The starting design was a helical minibinder of 63 residues, modelled against the epsilon chain of ATP synthase.

Target sequence: MKRAMAKSFKLEVITPERLFYEGEVEMVIVRTKLGYEGFMADHAWAVKLLDTGILRIKEAGAKDFKIASITGGFIDVADMVVVFTDAAEWPEEIDVERQKRKIKEAEERIKRAKQGTSELQLAQISLNKALNRMKVRSYYENRK

Starting design: MTEEELLRNARRLLRRAAKQAGLSDEEADAILEEFQAEVKKITDDPKERYSLYLPLMAARFFS

Modelled complex:
Amino acid sequence: MKRAMAKSFKLEVITPERLFYEGEVEMVIVRTKLGYEGFMADHAWAVKLLDTGILRIKEAGAKDFKIASITGGFIDVADMVVVFTDAAEWPEEIDVERQKRKIKEAEERIKRAKQGTSELQLAQISLNKALNRMKVRSYYENRK
Amino acid sequence: MTEEELLRNARRLLRRAAKQAGLSDEEADAILEEFQAEVKKITDDPKERYSLYLPLMAARFFS
């Protein structure tokens, strides 16, 4: 990790419901079609499509990363960085029992769905979202 | 967020994606108007409309 003097930039994470995060950070890591990518100060300007995945944030001067679940969207990299996503949850906001039920329901939908249908795709998307939330919760529990 | 904030964020994002694809701000704004017309047929809820812009943008610019 870079020294405490690492250059920082402003990050916003926006959902339809709220401004999920705003702060000065040294790095943000998101999942794109190419896998997880890290963005630091002076990254080239770009707009990239995001997959459902784990958002990792290294705040300016911080030792560790904060983590959250995000459900796709876009990252706009410019002088500041903005993540636009349909939903974002901190680990503390994730209800494990609810996600377990969603996983079971999605798995049943997958079993009944015909291959190559939008019904199958929607069920797989739902499963992926719930699994991502569970992964974020698990990482949070293990970091205590 | 308010409807005005949601639309401002959608416009900003769309212009950025459009510029990357070689389109002008005017062309991006026209695309946003097209998206607005489509999502208004589906829902009256500004937050649902905003959420629908994301897959529409993905289909237009990142297929």

The binder rested its first and third helices on a surface of target strands and loops. Its Leu13, Leu54, Met57 and Phe62 gathered around the target's Phe74, while its Leu6, Lys47 and Tyr50 met the target's Pro16. Salt bridges joined binder Arg16 to target Asp76 and binder Lys47 to target Glu17, and binder Gln20 hydrogen-bonded to the backbone of target Val47.

All structures and outcomes here were computed, and no affinity was measured. Each step was compared with the current lead, meaning the best design up to that point.

The first step, S51T in helix 3, was predicted to be harmless but brought no gain. Serine had hydrogen-bonded to the target's Asp86, whereas threonine simply rested against it. The bond seemed dispensable, or was offset by new contacts elsewhere. The starting design remained the lead.

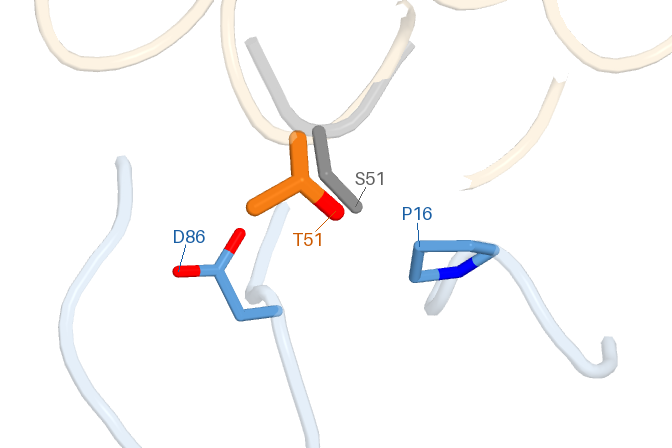
S51T beside target Pro16 and Asp86, with the old side chain gray, the new one orange and target residues blue. Each close-up shows one of several predicted models, with close polar atoms joined by dashes; a bond that most other predictions lack is treated as absent in the text.

F62N, in the binder's C-terminal loop, was predicted to destabilize the complex. Phenylalanine had covered the target's Val47, Leu49 and Phe74, but asparagine reached only Leu49. A small polar amide was probably a poor cover for this hydrophobic patch, and the replacement was dropped.

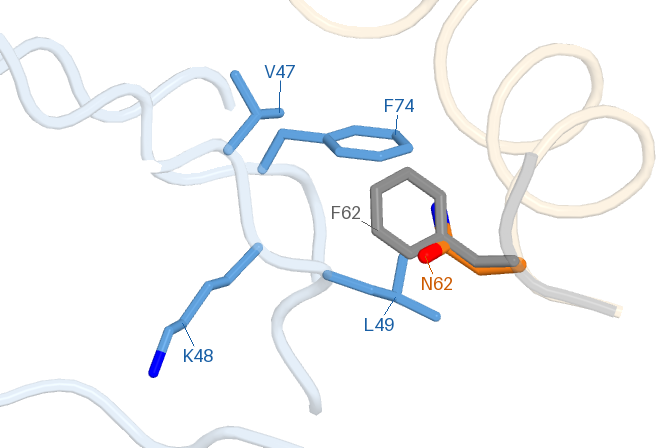
F62N with target Val47, Leu49 and Phe74.

With N9I in helix 1, the ranking stayed about level. Isoleucine kept asparagine's contact with the target's Phe84 and added Ile14, while binder Met1 lost touch with target Leu19. The position apparently accepted either a polar or a nonpolar side chain, and the lead did not change.

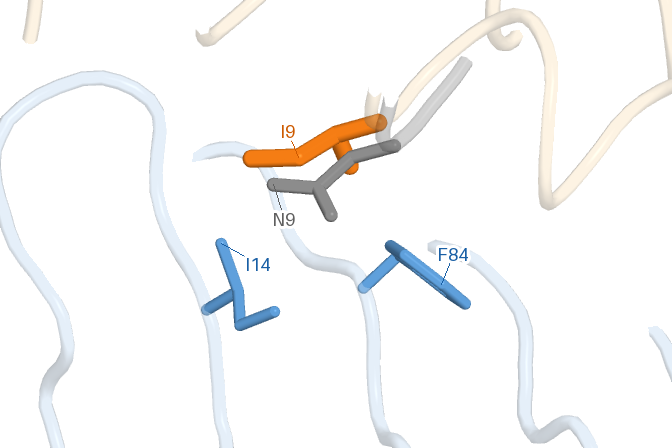
N9I with target Ile14 and Phe84.

The next step combined Y50M in helix 3 with F62L and gave a large predicted loss. Tyrosine had lain against the target's Pro16, and phenylalanine against the patch around Phe74. With both rings gone, the variant could not be placed reliably on the target. Neither replacement could be blamed individually, and neither was kept.

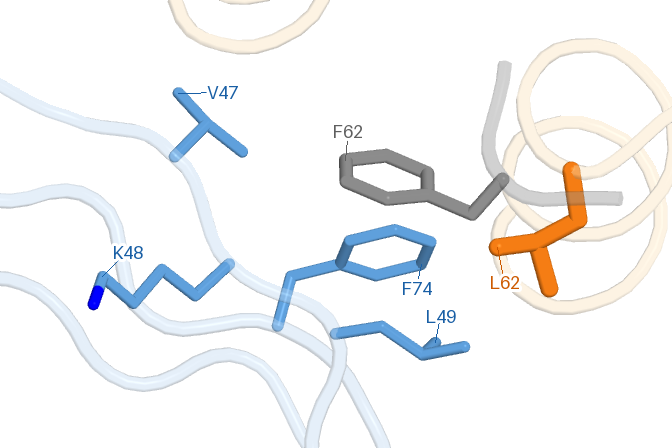
F62L near target Val47, Leu49 and Phe74, with the variant laid onto the earlier design's pose.

L13V, in helix 1, ranked lower. Valine touched the same target residues as leucine, Phe74 and Phe84, so the contacts alone did not explain the drop. Being shorter and branched close to the backbone, it may have fitted the rings less closely or suited the helix less well. Leucine stayed.

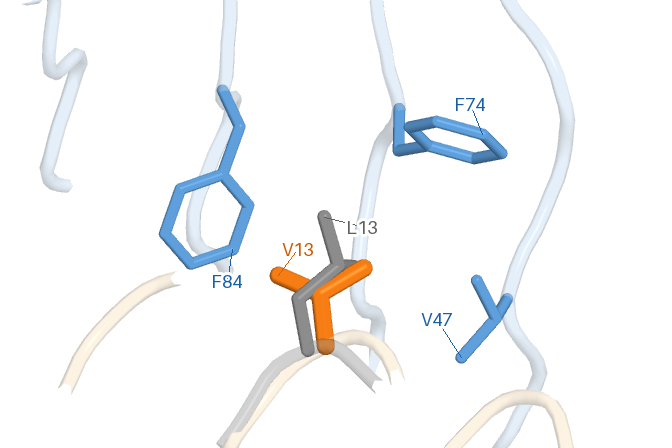
L13V with target Val47, Phe74 and Phe84.

R12Y, also in helix 1, was predicted to be harmful. Arginine had only grazed the target's Val82, whereas tyrosine hydrogen-bonded to Asp76 and leaned on Phe84. Binder Met1 lost target Leu19, but that had also happened harmlessly with N9I. The contacts offered no clear explanation, and the replacement was discarded despite its added interactions.

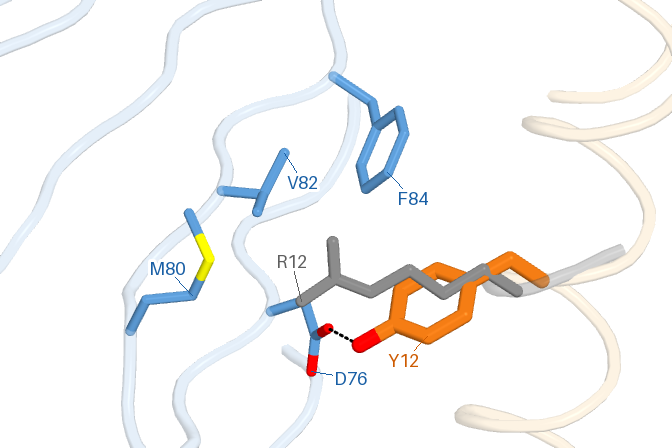
R12Y with target Asp76, Val82 and Phe84.

Pairing R16E in helix 1 with Y50D produced a large predicted loss. Arginine had formed a salt bridge with the target's Asp76 and a hydrogen bond to the Val77 backbone, and the variant had no dependable pose. Glutamate might have repelled Asp76, and aspartate would have made a poor partner for the nonpolar Pro16. Their effects could not be separated, and both were dropped.

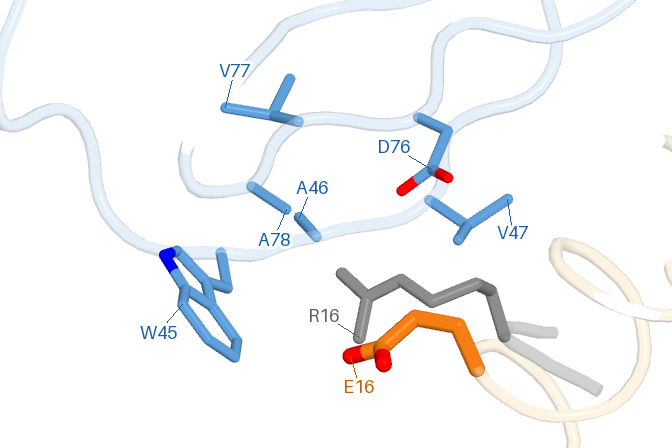
R16E near target Val47, Asp76 and Val77, with the variant laid onto the earlier design's pose.

R16Y together with F62L likewise ranked far lower. The pair removed the positive charge beside the target's Asp76 and the ring beside its Phe74, and no trustworthy binding arrangement emerged. Either could have been responsible, so the starting design carried on unchanged.

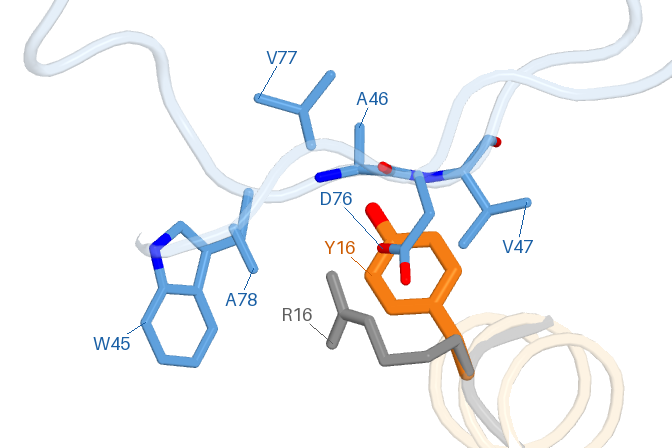
R16Y near target Trp45, Val47 and Asp76, with the variant laid onto the earlier design's pose.

A17I, in helix 1, was predicted to stabilize the complex greatly. Alanine had hardly reached the target's Val47, but isoleucine pressed against both Val47 and Phe74. The larger hydrophobic side chain probably filled space that alanine had left empty, outweighing binder Phe62's loss of contact with Val47. This variant became the current lead.

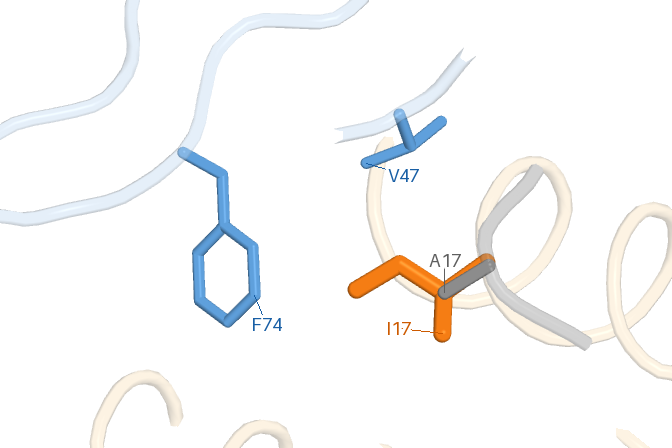
A17I with target Val47 and Phe74.

R16Y, now alone on the new lead, was predicted to be very harmful. Arginine's links to the target's Asp76 and Val77 were removed, and again the binder's position was uncertain. Tyrosine was thus enough to cause a large loss here, possibly because its rigid ring could not be accommodated. It was not kept.

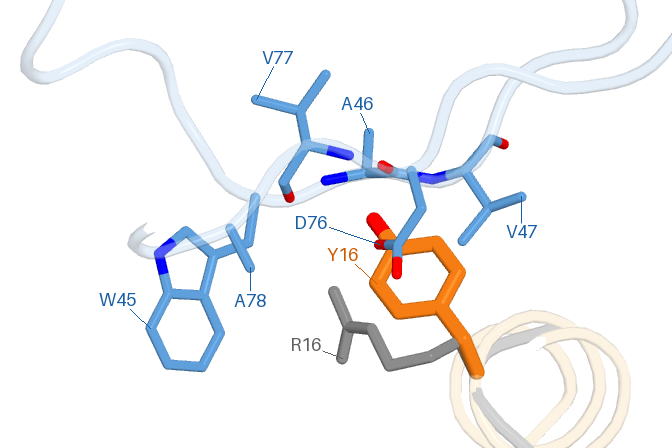
R16Y beside target Val47, Asp76 and Val77, with the variant laid onto the earlier design's pose.

L14G in helix 1, combined with S51T, ranked below the current lead. Neither leucine nor glycine at position 14 made steady contact with the target, while threonine settled against Asp86, which serine now only brushed. Since S51T had been neutral earlier, glycine was the likelier cause, perhaps by loosening the helix or the binder's core. Both were set aside.

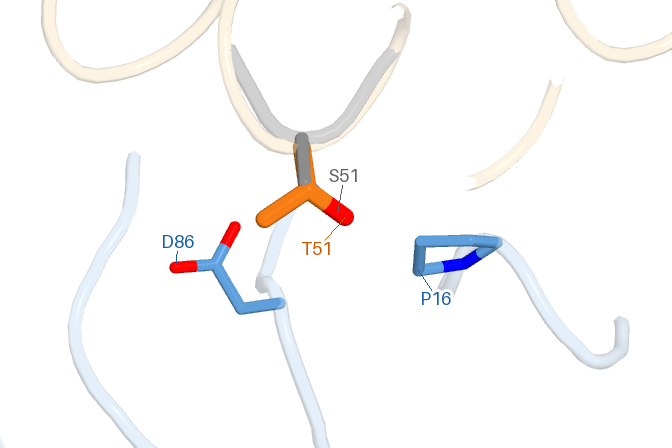
S51T with target Pro16 and Asp86.

R16A gave a predicted gain. It gave up the salt bridge to the target's Asp76 and the hydrogen bond to Val77, leaving alanine in only faint contact with Val47 and Asp76. The contacts did not explain the improvement. One reading, consistent with the tyrosine and glutamate variants, was that this spot preferred a small side chain, with arginine tolerated for its flexibility and charge. Ala16 joined Ile17 in the lead.

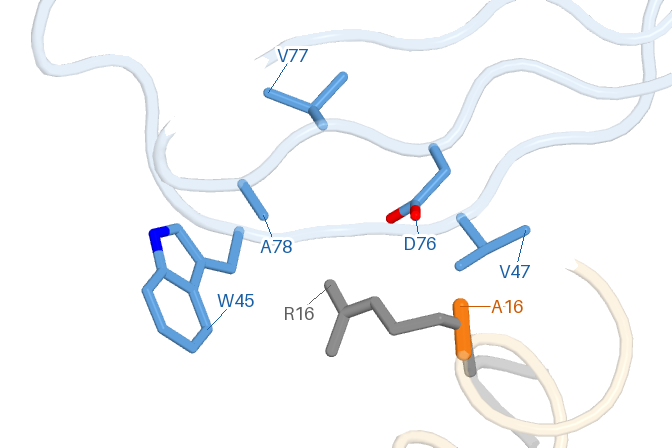
R16A with target Val47, Asp76 and Val77.

The neighboring replacements R12L and L13M were predicted to destabilize the complex severely. In the current lead, binder Arg12 formed a salt bridge with target Glu12, and Leu13 sat against target Phe74 and Phe84. The variant had no convincing pose. Losing the charge, reshaping the hydrophobic contact, or both might have mattered, and the lead was retained.

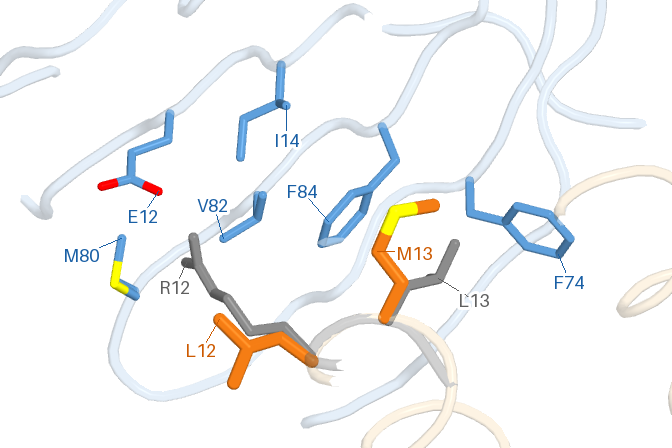
R12L and L13M near target Glu12, Phe74 and Phe84, with the variant laid onto the earlier design's pose.

E48V and Y50F, both in helix 3, were together predicted to be helpful. Position 48 had no lasting target contact before or after, and phenylalanine lay against the target's Pro16 just as tyrosine had. Removing the hydroxyl may have suited that nonpolar contact, but an indirect effect of valine was also possible. Both were carried forward, with the credit undivided.

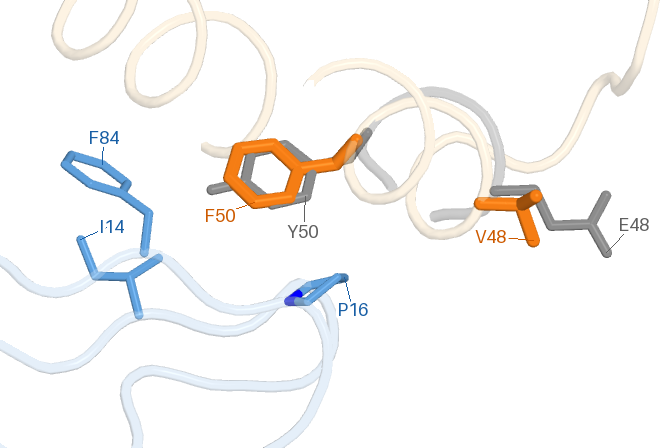
Y50F and E48V, shown with target Ile14, Pro16 and Phe84.

F62L on its own brought a predicted loss. Leucine still touched the target's Leu49 and Phe74, as phenylalanine had. Taken with the asparagine result, this suggested that the patch preferred a broad aromatic face, and that hydrophobicity alone was not enough. Phe62 stayed.

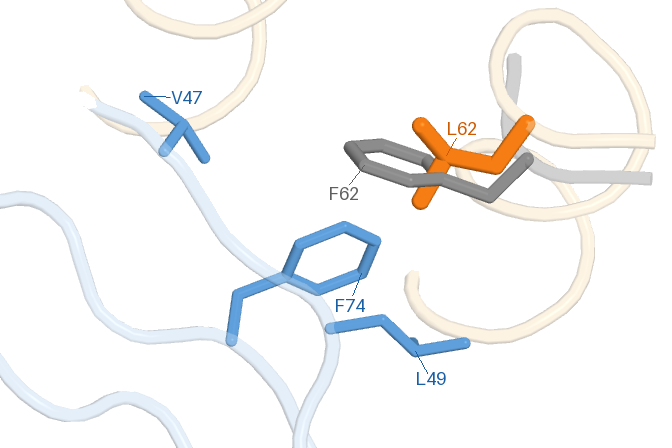
F62L with target Val47, Leu49 and Phe74.

N9H in helix 1 with L54A in helix 3 ranked much lower. Histidine kept the contact with the target's Ile14 and added Phe84, but alanine retained only Phe74, letting go of Thr85 and Asp86. Binder Met1 also lost its backbone hydrogen bonds to target Pro16 and Glu17, and binder Ala58 left target Leu49. A gap at position 54 was a plausible cause, though histidine could not be cleared. Neither was adopted.

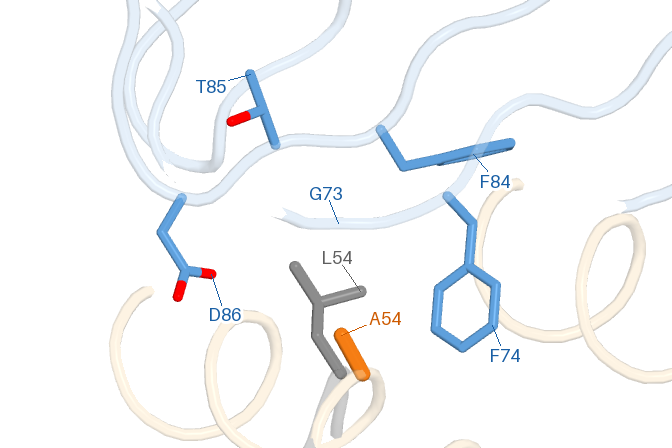
L54A with target Phe74, Thr85 and Asp86.

L6I, in helix 1, was predicted to weaken the complex. Leucine had sat firmly on the target's Pro16, which isoleucine scarcely reached, and binder Met1 lost its backbone bond to Pro16 and its contact with Leu19. The two side chains are the same size, so the position of the branch probably mattered. Leucine was retained.

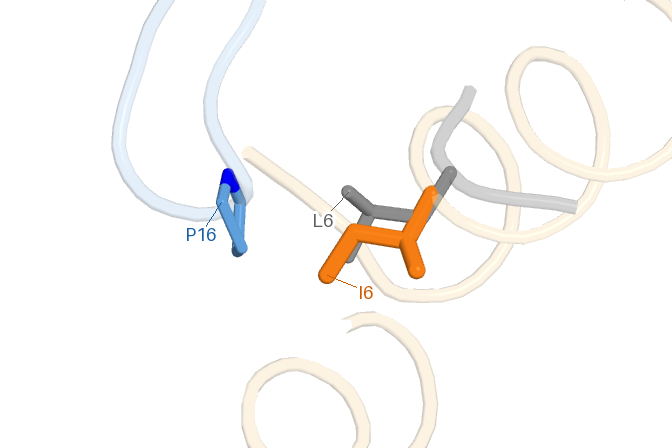
L6I with target Pro16.

For L54Y, the prediction was a loss. Tyrosine kept leucine's contacts with the target's Phe74, Thr85 and Asp86 and spread onto Gly73 and Phe84. Elsewhere, however, binder Met1 lost its backbone bond to Pro16, Lys47 parted from that proline, and Ala58 left Leu49. The bulky ring may have nudged the binder out of place, and the lead stood.

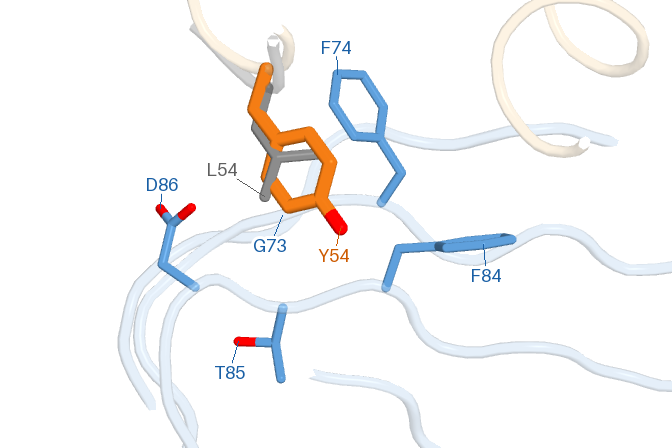
L54Y with target Gly73, Phe74, Phe84, Thr85 and Asp86.

The best design overall carried R16A, A17I, E48V and Y50F. It ranked far higher than the start, and its interface was predicted with confidence.

Final design: MTEEELLRNARRLLRAIAKQAGLSDEEADAILEEFQAEVKKITDDPKVRFSLYLPLMAARFFS

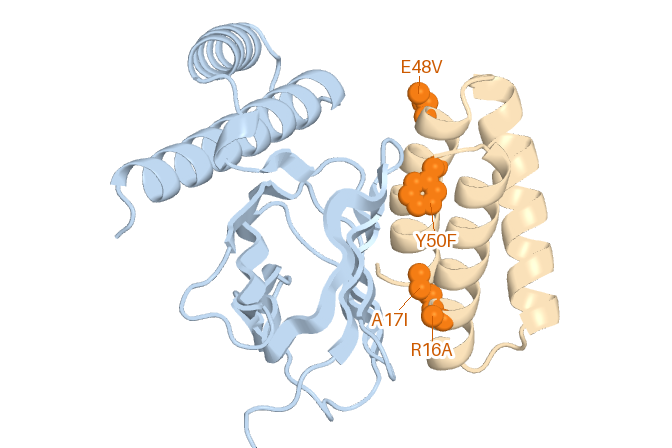
The whole final complex, with the target pale blue, the binder pale orange and side chains that differ from the start as orange spheres.

For this target, the predictions favored a closely fitted hydrophobic cover over Phe74 and its neighbors Val47, Leu49 and Phe84. On the binder, that meant isoleucine at 17, the largest gain, along with leucine at 13, an aromatic ring at 62 and a medium-sized leucine at 54, accompanied by Met57 and Ala58. Around the target's Pro16, they favored leucine at binder position 6 and a ring at 50, although phenylalanine there was tested only alongside Val48.

Polar contacts were more selective. The best design kept salt bridges from binder Arg12 to target Glu12 and from binder Lys47 to target Glu17, plus hydrogen bonds from Met1 and Gln20 to the target backbone, though their individual worth was not established. Facing the target's Asp76, alanine at binder position 16 was preferred to a salt-bridging arginine. The predictions argued against tyrosine at 12, 16 or 54, smaller side chains at 13 or 62, isoleucine at 6 and probably glycine at 14. Filling an open hydrophobic space was favored, while extra contacts that came with a poorer fit elsewhere were not.